The target is a cytochrome c domain-containing protein from Betaproteobacteria. Its site combines a helical surface, where hydrophobic side chains lie among acidic and polar ones, with neighbouring loops.

Target sequence: MCATCHGEGGNSRTAGIPSVAGQPKTFLETQLILFREGLRVSPPMQPVTKGLSDREISLLAESFAASPVRVEPAEADPALEKRGREVARKLRCGTCHLPDFRGHAQIPRLAGQREEYLVDAMTALRDKRRSGADTIMSGVLHGVSDADIGAMAHFLSRLR

The starting design is a 90-residue minibinder that meets this site with its first and second helices.

Starting sequence: SEQEEMVPRFQRLLRFIASFFREMVAKAKSSDELDQLQKNFFMLMKQVEDMIDKAPELSDETKEMLKEEVKGYKEAFIEVVKEGKRRVRN

This is the structural model for those sequences.
Amino acid sequence: MCATCHGEGGNSRTAGIPSVAGQPKTFLETQLILFREGLRVSPPMQPVTKGLSDREISLLAESFAASPVRVEPAEADPALEKRGREVARKLRCGTCHLPDFRGHAQIPRLAGQREEYLVDAMTALRDKRRSGADTIMSGVLHGVSDADIGAMAHFLSRLR
Amino acid sequence: SEQEEMVPRFQRLLRFIASFFREMVAKAKSSDELDQLQKNFFMLMKQVEDMIDKAPELSDETKEMLKEEVKGYKEAFIEVVKEGKRRVRN
């Protein structure tokens, strides 16, 4: 079921559908229970999670957290990548997501995530359109341009 | 009612979060790890409080009741961390 959308081992090959491989266990547990309880709204995810027990959520989170991350090769625009790195540094993303952007605890991994998903997620967080969203992330992204979000997504999606 | 359905959802969320943080405390090997776990737990509890405040289905009275439950989880977790610190110190 999960692999149909999120790819083998949780490594998405589909634009707009996030990878879940290598995410911190706590982050995955938190998101899965938010979807199950309808506290984070996602029409594709709520039906899938509705029948999961607490134990099943923890087992899924553990399995995907331990899954190897596979970042598909993609051409990089060096200027866009440099801009994205500088914007991420200026916004101090590495303070919370760690300097390697791999996340910890309830703070998600950004390195190697789908570029399209990162754009959509950051835009939704900035614009306060995401239920169950961390208010800290909405504040961090407040006033950040679409161009800078795009640059950050380009940079982050190509990290390992 | 919608309020009656939402309260148990928040309560299940809180119990689940507390459960897996207690597991992490039990496995922690240093006081620094335990301090970080407490910071992470409190950050997540703040997120839950924000979600409670934004839930349109809840009366102000019910919001305060749920936030009091969050406070109870935070106080209990402080004690769990203190016990963990005694364990790793020795």
């Amino acid at each position: 079921m999960c692999a149909t959308c999120h790819g083998e081992g949780g490594n998405s090959r589909t634009a707009g559908i996030p990878s879940v491989a290598g995410q911190p266990k706590t982050f995955l547990e938190t998101q899965l229970i938010l979807f199950r309880e309808g506290l984070r709204v996602s029409p594709p995810m709520q039906p899938v999670t509705k029948g999961l027990s607490d134990r099943e959520i923890s087992l899924l989170a553990e399995s995907f957290a331990a899954s190897p991350v596979r970042v598909e090769p993609a051409e990089a625009d060096p200027a866009l990548e440099k801009r994205g790195r500088e914007v991420a540094r200026k916004l101090r993303c590495g303070t919370c997501h760690l300097p390697d952007f791999r996340g910890h605890a309830q703070i998600p991994r950004l390195a190697g995530q789908r570029e399209e998903y990162l754009v959509d997620a950051m835009t939704a967080l900035r614009d306060k359109r995401r239920s169950g969203a961390d208010t800290i992330m909405s504040g961090v992204l407040h006033g950040v341009s679409d161009a800078d979000i795009g640059a950050m997504a380009h940079f982050l999606s190509r990290l390992r | 009612s919608e309020q009656e359905e939402m309260v148990p959802r928040f309560q299940r969320l809180l119990r689940f979060i507390a459960s897996f943080f207690r597991e992490m405390v039990a496995k922690a090997k240093s006081s620094d790890e335990l301090d970080q776990l407490q910071k992470n737990f409190f950050m997540l509890m703040k997120q839950v409080e924000d979600m409670i405040d934004k839930a349109p289905e809840l009366s102000d009275e019910t919001k305060e009741m749920l936030k009091e439950e969050v406070k109870g989880y935070k106080e209990a977790f402080i004690e769990v961390v203190k016990e963990g610190k005694r364990r790793v110190r020795n």

All structures and binding outcomes here are computed, and none has been tested by experiment.

At the outset, the binder's first helix lies along the target from Thr26 to Leu39 and also reaches Asp54 and Ile57. Its second helix faces mainly the target segments from Ala105 to Ile107 and from Gly132 to Thr135. Each variant carries one mutation in the binder and is compared with the baseline, the best design so far.

The first variant has serine in place of Asn40, and it is predicted to be a looser binder than the baseline. Asn40, on the second helix, rests against the target's Ala105 and forms a backbone hydrogen bond with Gln106. With serine, the binder has no reliable placement on the target. The shorter side chain may fit this loop less well, and asparagine stays.

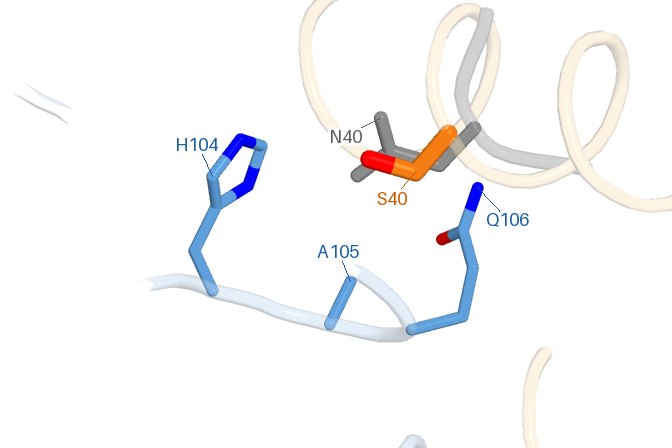
Serine (orange) in place of the binder's Asn40 (gray), with target residues His104, Ala105 and Gln106 in blue. The close-ups each come from a single predicted structure, whose polar contacts are dashed; the text counts only contacts that most of the models share.

For asparagine in place of Asp50, the prediction is essentially unaltered binding. Asp50, further along the second helix, lies against the target's Thr135 and hydrogen-bonds to it. Asparagine loses the close packing but keeps the hydrogen bond, which suggests that the negative charge matters little here. With no clear gain, the baseline keeps aspartate.

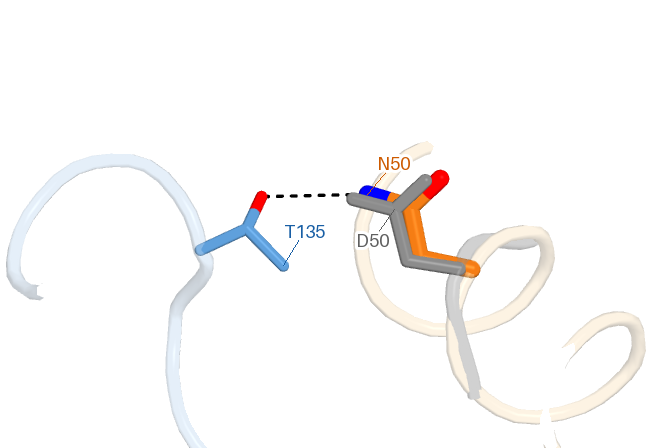
Asparagine in place of the binder's Asp50, beside the target's Thr135.

With proline in place of Phe20, the binder is expected to hold the target far less tightly. Phe20 sits within the first helix, its ring against the target's Thr26 and Glu29, whereas the variant has no dependable bound arrangement. Proline lacks the backbone NH that helical hydrogen bonding requires, so it probably distorts the helix that presents much of the interface. The mutation is dropped.

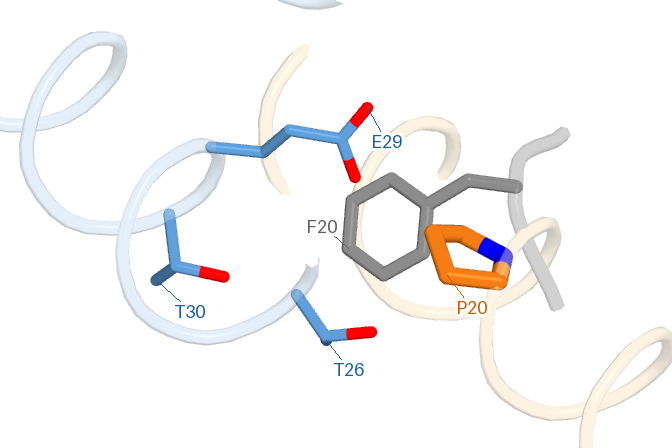
Proline in place of the binder's Phe20, with the target's Thr26, Glu29 and Thr30.

The variant with arginine in place of Met43 is predicted to bind much more strongly. Methionine, on the second helix, touches the target's Ile107. Arginine lies against Ile136 instead and forms a salt bridge with Asp134, while the binder's Gln47 gains contact with the target's Ala133. Arginine seems to suit this mixed surface because its hydrocarbon stem can cover a hydrophobic neighbour while its charged tip reaches a carboxylate. This variant becomes the baseline.

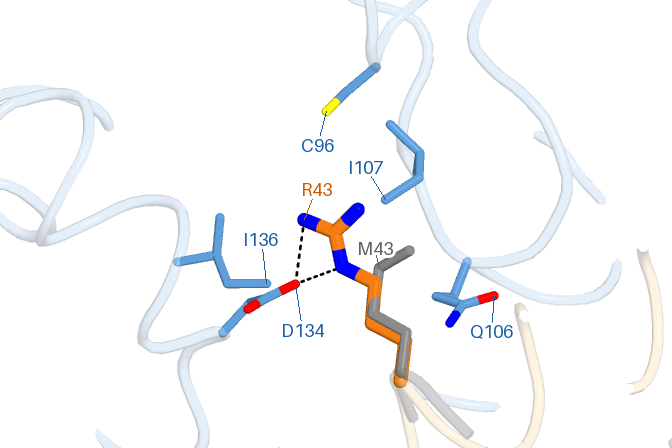
Arginine in place of the binder's Met43, with the target's Ile107, Asp134 and Ile136.

Checked computationally, leucine in place of Ile17 looks like a downgrade. Ile17, on the first helix, has no consistent contact with the target, and leucine only grazes Thr30. Meanwhile, the binder's Leu44 leaves the target's Thr30 for Gln106. Even an exchange of isomers can apparently act indirectly, by changing how other side chains settle. Isoleucine is retained.

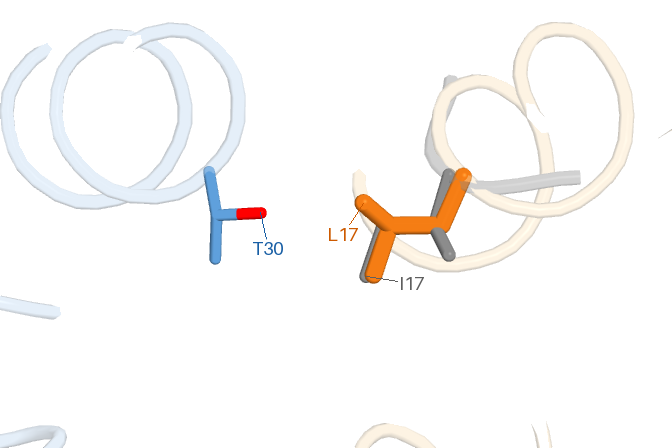
Leucine in place of the binder's Ile17, near the target's Thr30.

Once arginine is introduced in place of Gln47, the modelled interaction weakens sharply. Gln47, on the second helix, hydrogen-bonds to the backbone of the target's Gly132 and fits against Ala133 and Asp134. The arginine variant cannot be placed with confidence. Although an acidic residue is nearby, the longer side chain may be unable to reproduce that close fit to the loop. Glutamine stays.

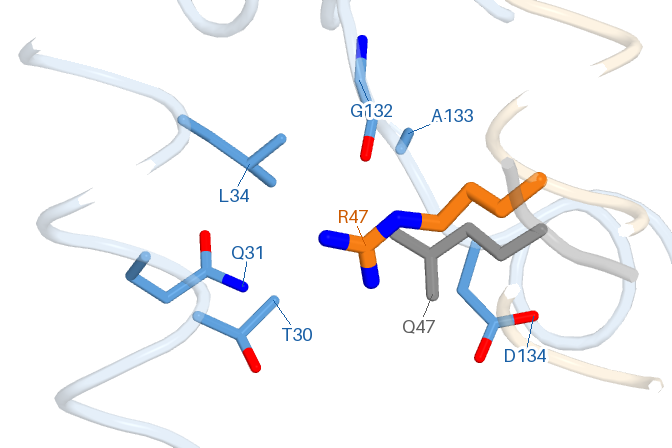
Arginine in place of the binder's Gln47, with the target's Leu34, Gly132, Ala133 and Asp134.

Next comes tyrosine in place of Phe16, which gives a far looser binder in the prediction. From the first helix, Phe16 nestles among the target's Glu29, Ile33, Asp54 and Ile57. Tyrosine adds only a hydroxyl, yet no convincing complex emerges. Plausibly the pocket has no room for that group, or buries it without a well-placed hydrogen-bond partner. The baseline keeps phenylalanine.

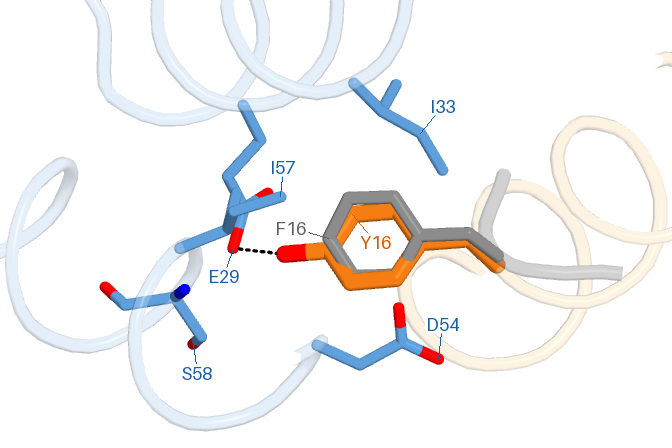
Tyrosine in place of the binder's Phe16, among the target's Glu29, Ile33, Asp54 and Ile57.

For arginine in place of Phe21, the computed result is impaired binding. This first-helix ring leans on the target's Thr26. Arginine makes a hydrogen bond to the same threonine, but the binder's Leu44 loses its contact with the target's Thr30. The new bond apparently does not repay the lost packing, perhaps because polar groups must give up water to pair. The mutation is not kept.

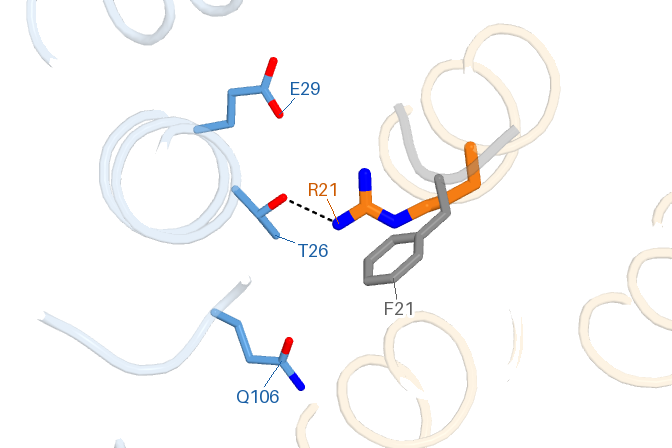
Arginine in place of the binder's Phe21, with the target's Thr26, Glu29 and Gln106.

With aspartate in place of Arg9, the binder is expected to bind much less tightly. In the baseline, Arg9 lies against the target's Glu37 from near the start of the first helix. The variant's position on the target is uncertain. Aspartate shortens the side chain and puts a negative charge near a glutamate, so both lost reach and repulsion may contribute. Arginine stays.

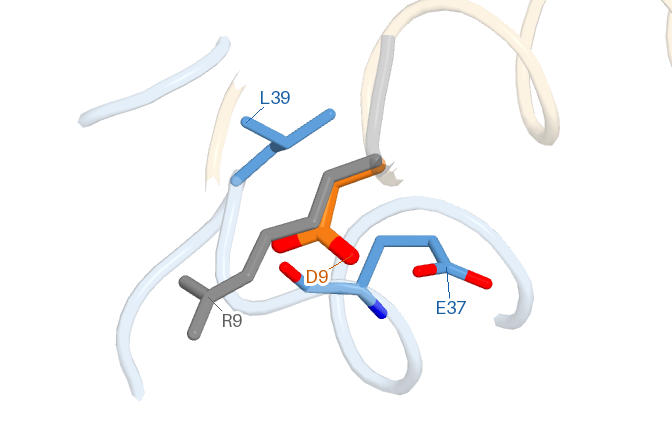
Aspartate in place of the binder's Arg9, overlaid on the baseline's pose, with the target's Glu37 and Leu39.

The variant with tyrosine in place of Arg12 is predicted to bind far less strongly. Arg12, a helical turn beyond Arg9, contacts the target's Glu37 and forms a salt bridge with it. Tyrosine yields no well-defined complex. Its ring offers bulk but no positive charge, which points to the missing salt bridge as a likely cause. The baseline is unchanged.

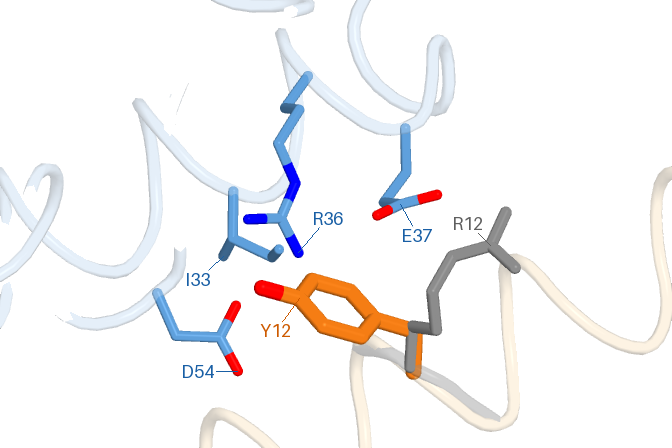
Tyrosine in place of the binder's Arg12, overlaid on the baseline's pose, with the target's Ile33, Arg36, Glu37 and Asp54.

In the calculation, isoleucine in place of Arg12 looks like a severe downgrade. It cannot pair with the target's Glu37 as arginine does, and again the binder finds no reliable position. An aromatic and an aliphatic replacement fare alike, strengthening the inference that charge matters here, even with the target's own Arg36 close by. Arg12 is retained.

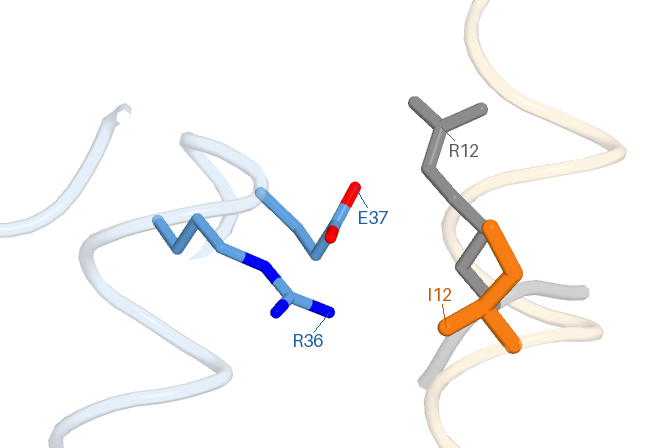
Isoleucine in place of the binder's Arg12, beside the target's Arg36 and Glu37.

Once aspartate stands in place of Gln47, the predicted interaction weakens greatly. Glutamine's fit along the target's Gly132, Ala133 and Asp134 gives way to an uncertain complex. Aspartate may be too short for the hydrogen bond and may repel Asp134. Since arginine also fares badly, the position seems to favor glutamine's length and neutral amide, and it stays as it is.

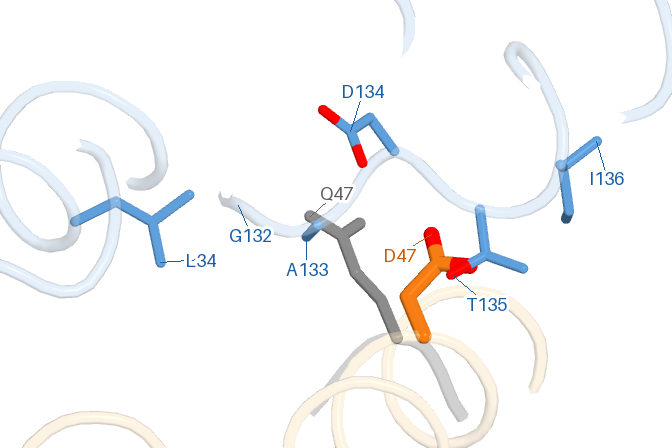
Aspartate in place of the binder's Gln47, with the target's Leu34 and the segment from Gly132 to Ile136.

The next variant has isoleucine in place of Arg43, and it is modelled as a far looser binder than the baseline. Arginine pairs with the target's Asp134 and touches Ile136, while isoleucine leaves the bound arrangement unresolved. Methionine and isoleucine both trail arginine, so hydrophobic contact alone appears to be a poor substitute for reaching the aspartate. Arg43 is carried forward.

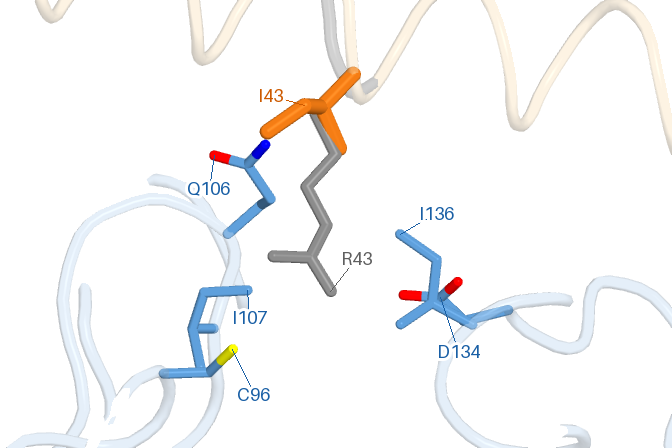
Isoleucine in place of the binder's Arg43, with the target's Ile107, Asp134 and Ile136.

For isoleucine in place of Phe10, the prediction is greatly impaired binding. Phe10, on the first helix, rests against Leu39 in a target loop, and the variant has no trustworthy placement. Both side chains are hydrophobic, so the ring's reach or flat shape may matter, although the Leu39 contact alone hardly explains so large a loss. Phenylalanine stays.

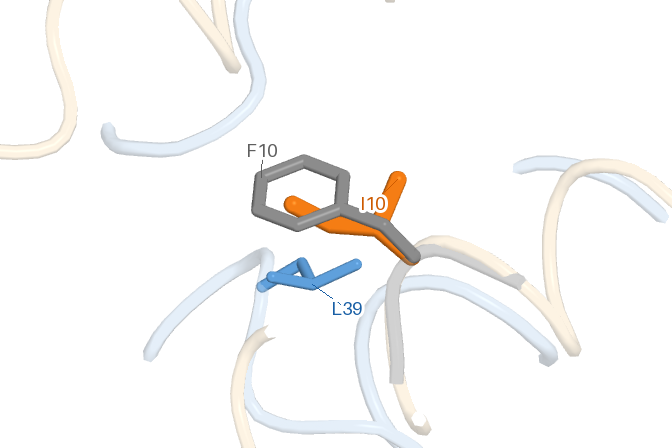
Isoleucine in place of the binder's Phe10, overlaid on the baseline's pose, with the target's Leu39.

With valine in place of Phe20, the binder is expected to hold the target more tightly. Valine keeps the contact with the target's Glu29 and gives up Thr26. Elsewhere, the binder's Arg9 regains a hydrogen bond to the backbone of the target's Glu37, which it had in the starting design. A smaller side chain may let the first helix seat better. This also suggests that proline's difficulty lies in its backbone effects more than in the loss of the ring. The valine variant becomes the baseline.

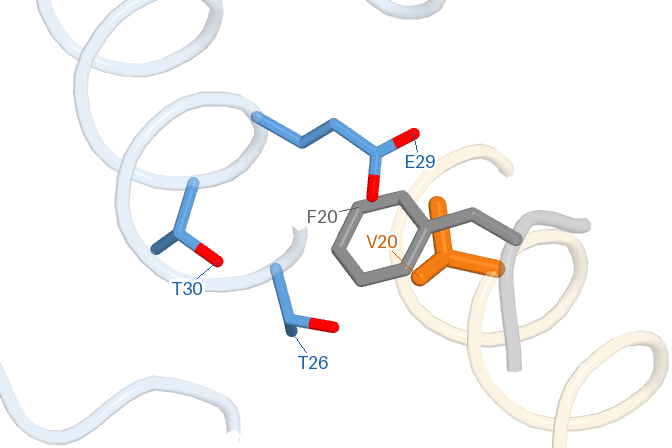
Valine in place of the binder's Phe20, with the target's Thr26, Glu29 and Thr30.

The variant with aspartate in place of Asn40 is predicted to bind about as strongly as the baseline. It preserves both the contact with the target's Ala105 and the backbone hydrogen bond with Gln106. Aspartate has nearly asparagine's shape whereas serine is smaller, so size seems to count for more than charge here. The baseline keeps asparagine.

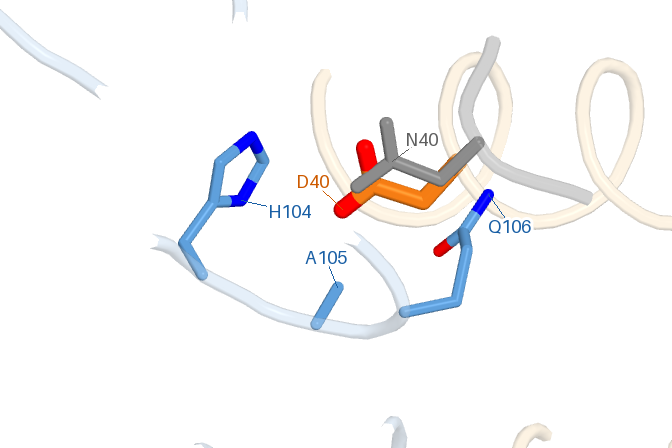
Aspartate in place of the binder's Asn40, with the target's His104, Ala105 and Gln106.

Checked computationally, lysine in place of Arg9 looks like an even trade. Like arginine, it lies along the target's Glu37 and hydrogen-bonds to that residue's backbone. Set beside the aspartate result, this suggests that either long, positively charged side chain can serve. Arginine is retained.

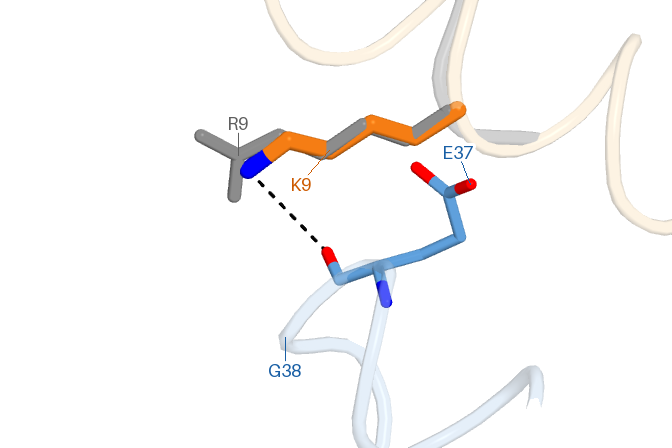
Lysine in place of the binder's Arg9, beside the target's Glu37 and Gly38.

The best design overall therefore carries arginine in place of Met43 and valine in place of Phe20. It is predicted to bind far better than the starting design, and its interface is modelled with confidence. In this complex, Arg43 keeps its salt bridge to the target's Asp134 and lies against Ile107.

Final sequence: SEQEEMVPRFQRLLRFIASVFREMVAKAKSSDELDQLQKNFFRLMKQVEDMIDKAPELSDETKEMLKEEVKGYKEAFIEVVKEGKRRVRN

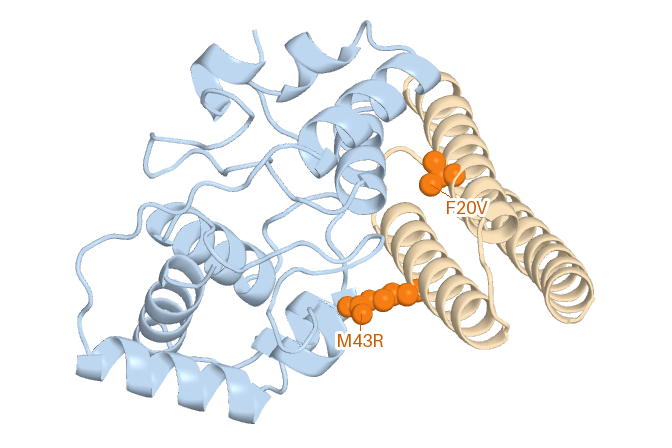
The final complex, with the target in pale blue, the binder in pale orange, and the binder's Val20 and Arg43 side chains as orange spheres.

On the binder's first helix, the predictions favor a hydrophobic face with positive charge at one end. Phe10, Leu13 and Phe16 cover the target's Ile33, Leu34, Leu39 and Ile57, and Phe21 meets Thr26. Each of these phenylalanines outperforms its one tested replacement, while Leu13 is untested. At position 20, compact valine is preferred to the ring. Facing the target's Glu37, the favored residues are arginine at position 12 and either arginine or lysine at position 9.

On the second helix, the predictions favor arginine at position 43 to reach the target's Asp134, and glutamine at position 47 to meet the backbone of Gly132. Positions 40 and 50 accept either asparagine or aspartate.

The predictions argue against proline within the first helix, an added hydroxyl at position 16, arginine at position 21, and isoleucine at position 10. They also disfavor removing the positive charges at positions 9, 12 and 43, putting either charge at position 47, or shrinking position 40 to serine. Even Ile17, which has no steady contact with the target, is preferred to leucine, so the residues behind the interface deserve care as well.